Biochemist: The target is a DUF4830 domain-containing protein from Bacillales: MRSKGIYFISLILLLVACSAQENEQHNKYLSEYGWHAKKLLAKETFVLKMPEELLVNYEANALFFFREYEGEEVTQFLYLLKERDTERERLKAVIYECNGEIIGGHGILPNWIPGIFRLEDKERLQEDKKI

The starting nanobody, numbered sequentially along its chain, is: QVQLVESGGGLVQAGGSLRLSCGASGTISSSYLVGWYRQASGKQRELVASILGLTLRAYADSVKGRFTISRDNAKNTVYLQMNSLKPEDTAVYYCKAHRATPYGSYEYWGQGTQVTVSS

Predicted starting complex, target first:
Amino acid sequence: MRSKGIYFISLILLLVACSAQENEQHNKYLSEYGWHAKKLLAKETFVLKMPEELLVNYEANALFFFREYEGEEVTQFLYLLKERDTERERLKAVIYECNGEIIGGHGILPNWIPGIFRLEDKERLQEDKKI
Amino acid sequence: QVQLVESGGGLVQAGGSLRLSCGASGTISSSYLVGWYRQASGKQRELVASILGLTLRAYADSVKGRFTISRDNAKNTVYLQMNSLKPEDTAVYYCKAHRATPYGSYEYWGQGTQVTVSS
């Protein structure tokens, strides 16, 4: 009787371990640019098919990886960051995966529109007094 | 098969706010590119705002800073929050959902909802 409980607990531990590995990879990715995830808010999987107008807007923010993965199924991960803007609101980051590999990411400033920034721009944002 | 229904239009004074809703009879969540379009009398229909996935958003220059598109997957609804409305925002507003798959795509339009901004 207790063996079924042990297998059930083991399965739960395996699922938690997979989650922790995914979080570790994303934390490493973000930390390369000086960002620290506080909480995964949501994730969604969809076919990356953006109209030209949408692509151009993101490319104007130097986010060029979307064209490379056009038509591919991607998973978008939305994180709340530990870092805050000048009004004490936490920033957000988005990480994109294709076939389990990180293909790119960007940040979001909560009080700006569109508020999109490159993850490598932390120092610039500080100098510009946006964070 | 997806049917889209817009709501939330009406008459509002300049400077006011409205929130439009695009509800769907089928799932229009994460895999759909959803856009709001508007058509003023005598003019061509124009894109106002669009959303794909959780955060991929675009806006027409004429509405940036005033309009916000958002998605509530639990309610199967996409919203357009319109603030600081101007008479030139007067139009019929339509939502469109575009479903892309590796093998094809489908496009669905709502019937439209009138927004009238008085000076």

Structural biologist: Every structure and binding outcome here comes from prediction, and nothing has been measured.

Biochemist: What do T55V and L56Y in the nanobody's CDR2 do?

Structural biologist: They are predicted to destabilize the complex severely. Originally, T55 hydrogen-bonds to target Q76, while L56 nestles among target F46, M50, Y58 and F66. Valine lacks threonine's hydroxyl and tyrosine may crowd the pocket, but the candidate has no reliable placement to inspect. The starting design remains the baseline.

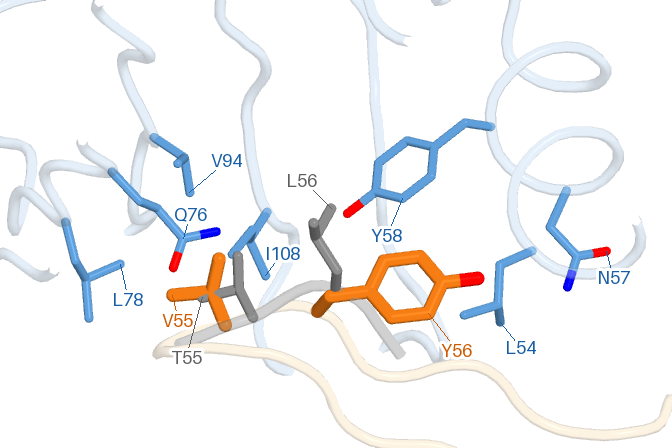
T55V and L56Y near target Y58, Q76 and L78, with old side chains gray, new ones orange and target residues blue. Dashes in these pictures mark polar contacts in a single prediction; a bond that most other predictions lack is treated as absent in the text.

Biochemist: How about S31R in CDR1 with H98E in CDR3?

Structural biologist: This pair is predicted to stabilize the complex and becomes the baseline. R31 keeps serine's contact with target F46 and adds a salt bridge to target E44. H98 had no consistent partner, whereas E98 grazes target K49. Both changes approach opposite charges, so either could help.

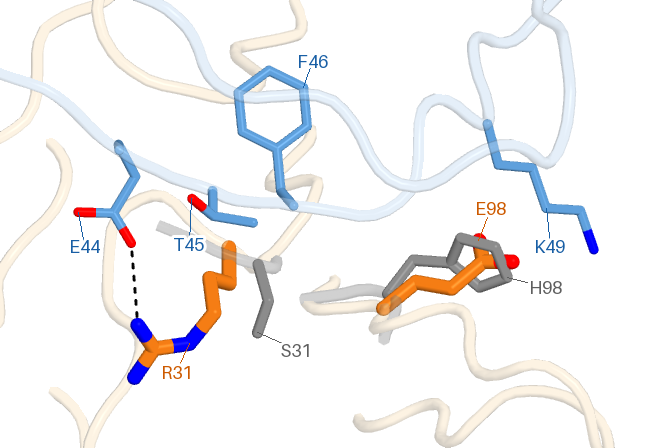
S31R and H98E with target E44, F46 and K49.

Biochemist: And L56Y with R57L, both in CDR2?

Structural biologist: A large destabilization is predicted, with no dependable binding position. In the baseline, R57 hydrogen-bonds through its backbone to target N57 and Y58. Leucine could do that too, so I suspect the tyrosine in L56's pocket.

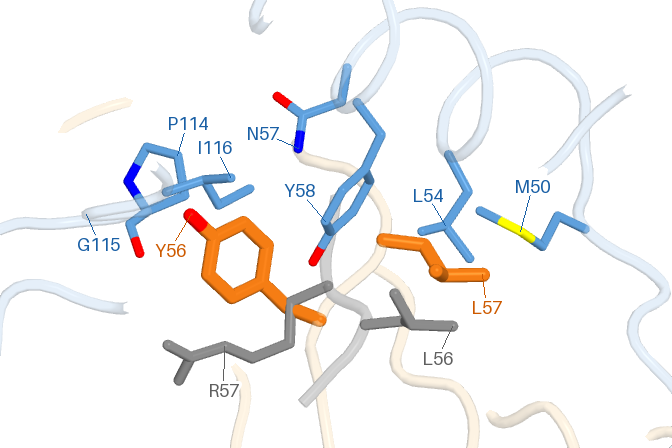
L56Y and R57L laid onto the baseline pose, near target M50, N57 and Y58.

Biochemist: What follows from L54E and L56H?

Structural biologist: They too are predicted to destabilize the complex greatly, leaving its arrangement uncertain. Binder L54 lies against target A42, K43, E44 and Q76. Glutamate there might repel E44, while histidine would bring polarity into L56's hydrophobic surroundings.

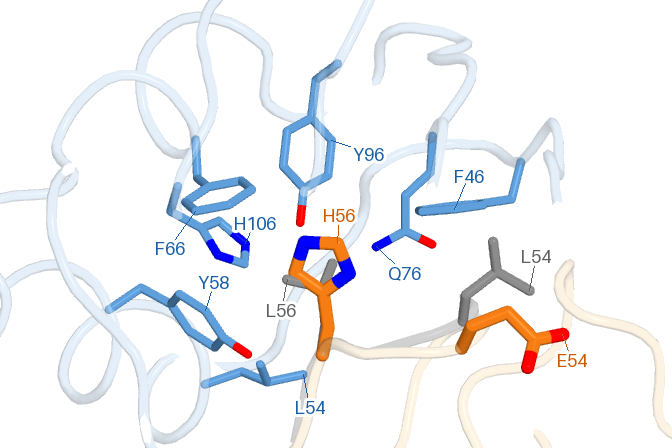
L54E and L56H laid onto the baseline pose, near target F46, Y58 and Q76.

Biochemist: What about L54F with A100E in CDR3?

Structural biologist: The prediction is a less stable complex. F54 keeps leucine's contacts and also reaches target L78. E100 retains alanine's contacts with target V47 and K49, adding a salt bridge to the lysine. These gains don't explain the result, and the baseline stands.

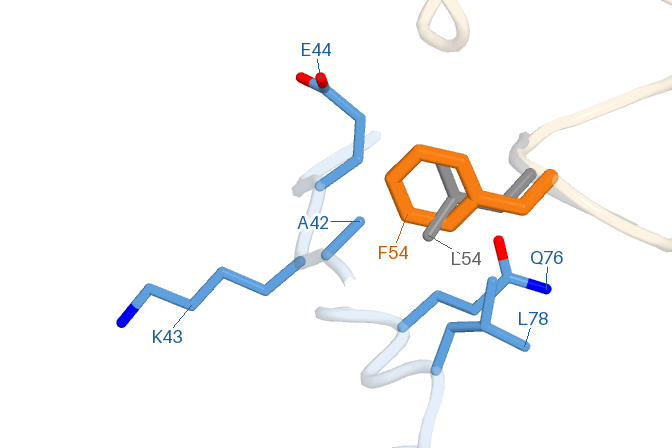
L54F beside target A42, K43, E44, Q76 and L78.

Biochemist: Next, S30T in CDR1 and L56Q?

Structural biologist: Predicted stability falls sharply, and no trustworthy pose emerges. S30 rests against target E44, and threonine is a modest change. Glutamine seems more disruptive, since it would put a polar amide among the aromatic rings around L56.

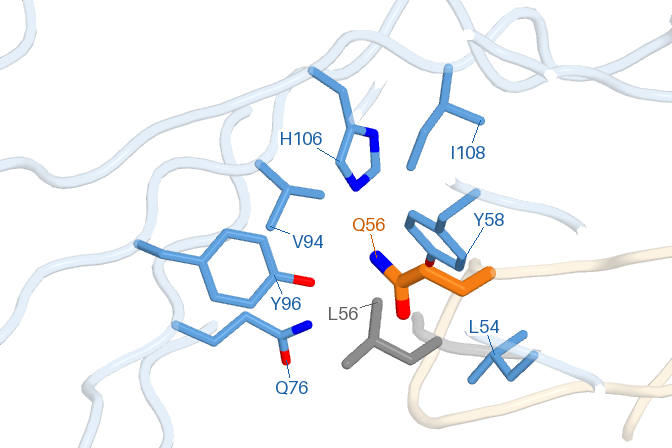
L56Q near target Y58, Y96 and H106.

Biochemist: How do L52I and A58G in CDR2 fare?

Structural biologist: They are predicted to stabilize the complex greatly, giving a new baseline. I52 keeps leucine's contact with target F46 but loses target L54. Alanine 58 also leaned on that leucine, which glycine only brushes. Elsewhere, framework L47 meets target P51, and E98 settles against target K49 as A100 leaves it. The smaller residue may let the nanobody reseat, though neither change is tested alone.

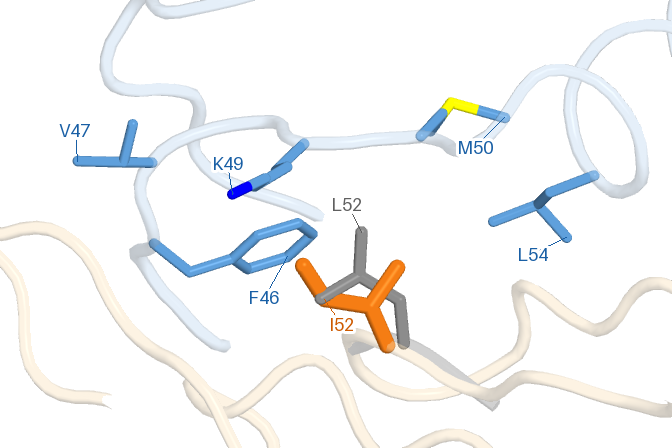
L52I near target F46, M50 and L54.

Biochemist: What happens with S29N in CDR1 and Y59Q in CDR2?

Structural biologist: The complex is predicted to be far less stable, with no convincing placement. S29 only skims target E44, and Y59 skims target E53 and N57. Such light contacts don't account for so large a loss.

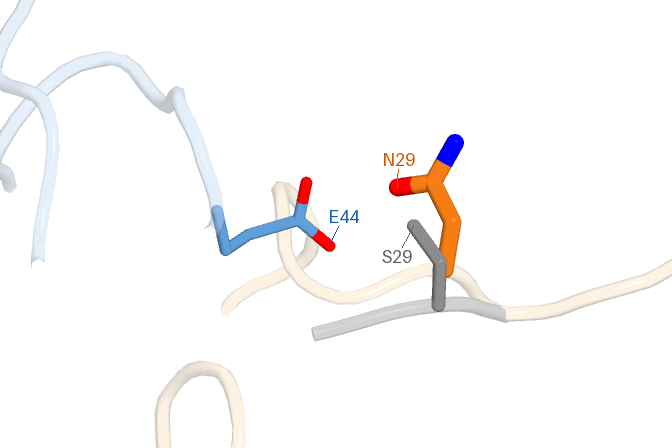
S29N laid onto the baseline pose, beside target E44.

Biochemist: And S30R together with E98S?

Structural biologist: These are predicted to destabilize the complex. R30 touches target E44 as serine did, without forming a salt bridge, and R31 loses its packing there. S98 gives up glutamate's salt bridge to target K49. Either loss could matter, and the baseline stays.

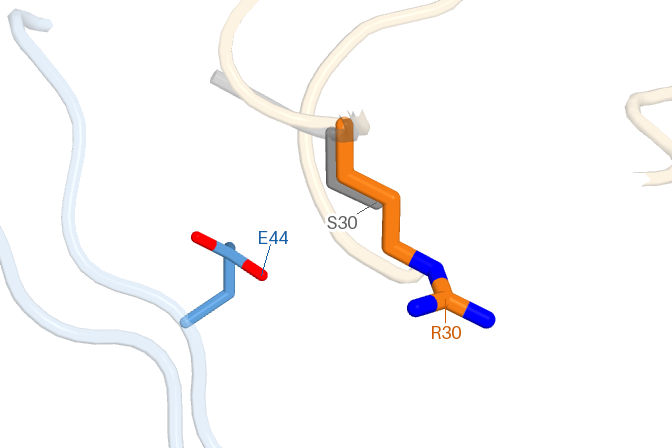
S30R beside target E44.

Biochemist: What do S30G and I52V give?

Structural biologist: A steep drop in predicted stability, and an unresolved pose. Both trim side chains that touch the target, S30 at E44 and I52 at F46, so lost packing is a plausible cause.

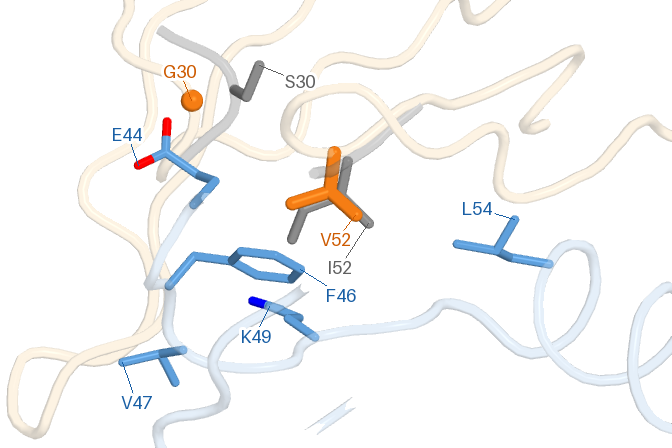
S30G and I52V laid onto the baseline pose, near target E44 and F46.

Biochemist: Suppose L33Y in CDR1 accompanies E98S?

Structural biologist: That candidate is predicted to destabilize the complex markedly. L33 touches target K49 and P51, but tyrosine keeps only P51, and S98 again lets go of K49. Meanwhile, T55 loses its backbone hydrogen bond to target Y58, suggesting that the disturbance spreads into CDR2.

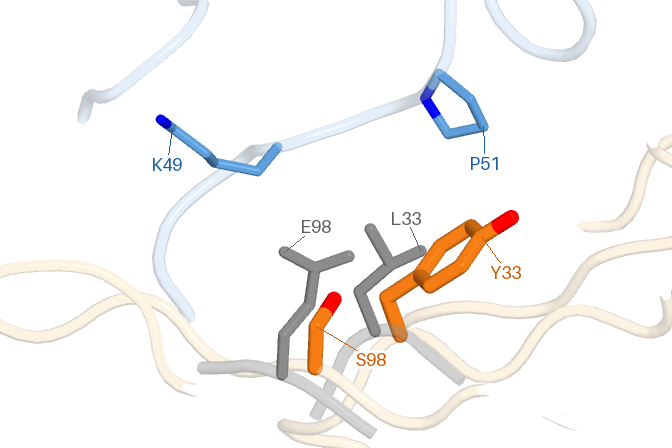
L33Y and E98S with target K49 and P51.

Biochemist: How about L54Y and Y59I?

Structural biologist: Strong destabilization is predicted, and the nanobody cannot be placed reliably. Tyrosine may be too bulky for binder L54's spot beside target K43, E44 and Q76. However, Y59 and its light contacts are also replaced, so the cause stays open.

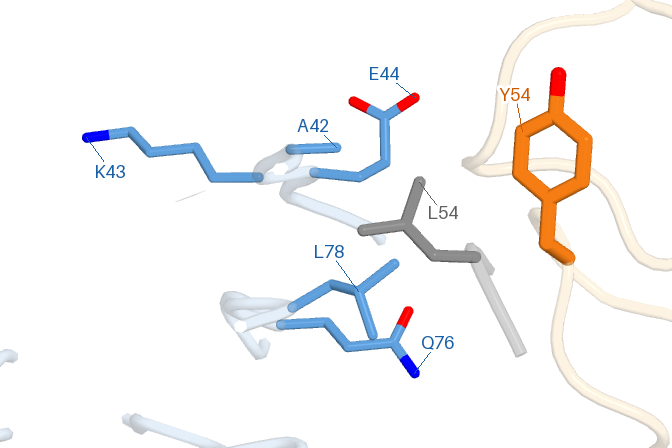
L54Y laid onto the baseline pose, near target K43, E44 and Q76.

Biochemist: What comes of S50M and T55W in CDR2?

Structural biologist: They are predicted to destabilize the complex heavily. Methionine presses against target P51 and L54, which serine hardly reached. W55 keeps target I108 but loses threonine's packing with target L78 and its hydrogen bonds to target Q76 and Y58. The large ring probably fits poorly where a small polar residue sat.

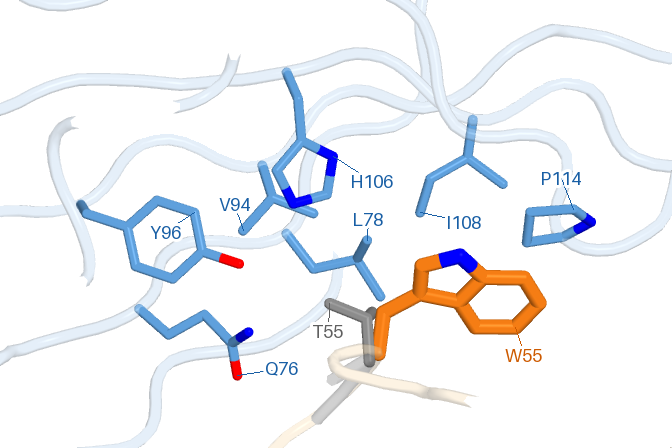
T55W near target Q76, L78 and I108.

Biochemist: And Y32W in CDR1 with P102K in CDR3?

Structural biologist: The pair is predicted to stabilize the complex and is carried forward as the baseline. Neither position consistently touches the target, before or after. Y59 gains a backbone hydrogen bond to target N57, but less favorable candidates gained that too, so the contacts leave the improvement unexplained.

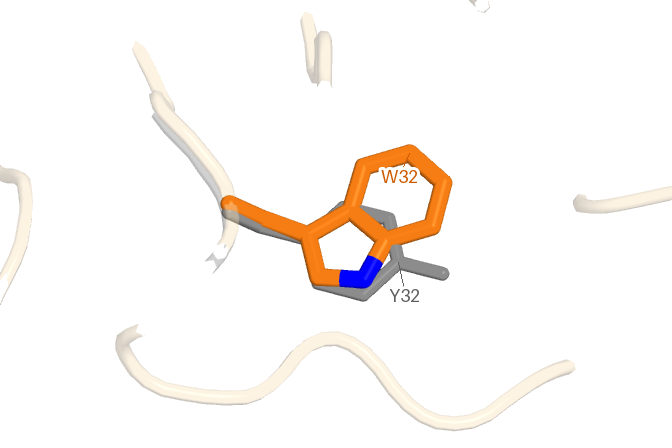
Y32W, with no target residue close enough to draw.

Biochemist: What about S50N with L56Y?

Structural biologist: Predicted stability plunges, and the pose is again uncertain. S50 just brushes target P51 and L54, whereas L56 sits among target F46, Y58, F66 and Y96. Every candidate replacing L56 has fared badly, which implicates the tyrosine, although each carried another change.

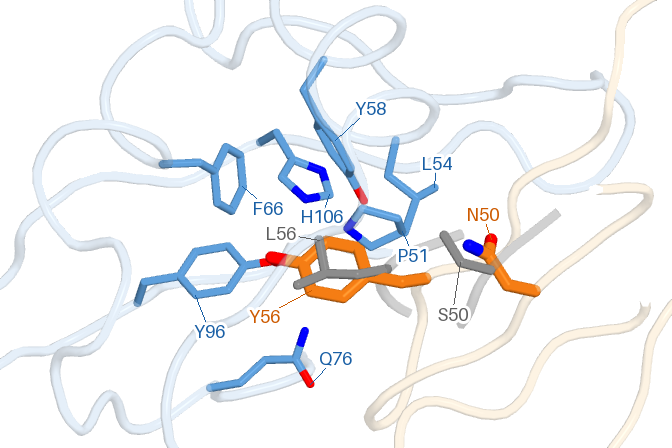
S50N and L56Y near target P51, Y58, F66 and Y96.

Biochemist: And S30T with E98L?

Structural biologist: These are predicted to destabilize the complex. T30 keeps serine's hydrogen bond to target E44 and adds packing. L98 still touches target K49 but cannot form glutamate's salt bridge. As with E98S, losing the charge is a likely cost.

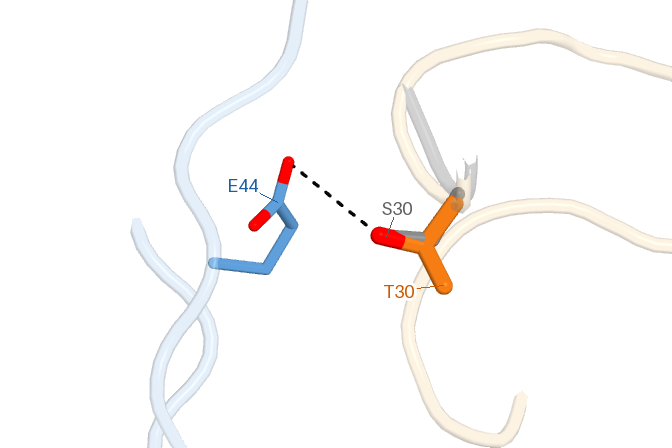
S30T beside target E44.

Biochemist: Which design is best overall?

Structural biologist: The one carrying S31R, Y32W, L52I, A58G, H98E and P102K, which is predicted to form a far more stable complex than the starting design: QVQLVESGGGLVQAGGSLRLSCGASGTISSRWLVGWYRQASGKQRELVASIIGLTLRGYADSVKGRFTISRDNAKNTVYLQMNSLKPEDTAVYYCKAERATKYGSYEYWGQGTQVTVSS

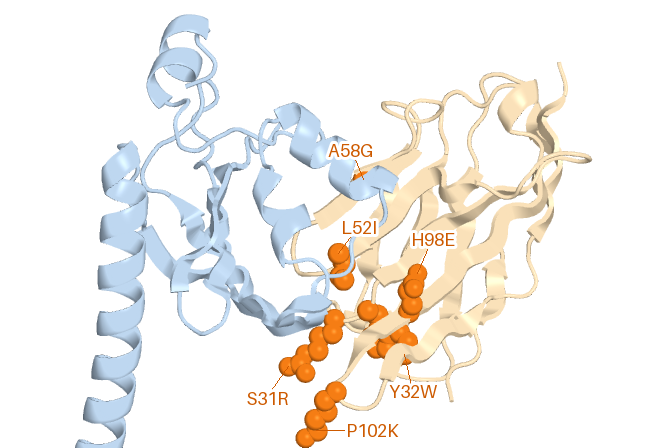
The final complex, with the target pale blue, the binder pale orange and the changed side chains as orange spheres.

Biochemist: So what does this target want from a binder?

Structural biologist: The predictions favor a closely fitted CDR2: isoleucine at 52 against target F46, leucine at 54 beside target K43 and E44, threonine at 55 hydrogen-bonding to target Q76, and leucine at 56 in the aromatic pocket. The backbone of T55 and R57 bonds to target Y58, and glycine at 58 may ease the fit.

Around that core, they favor complementary charges, with R31 facing target E44 and E98 facing target K49, supported by binder S30 and L33. They argue against bulkier rings at 54 and 55, polar or aromatic replacements at 56, trimming 30 and 52 together, and removing the charge at 98. Since all the changes came in pairs, each individual preference remains an inference.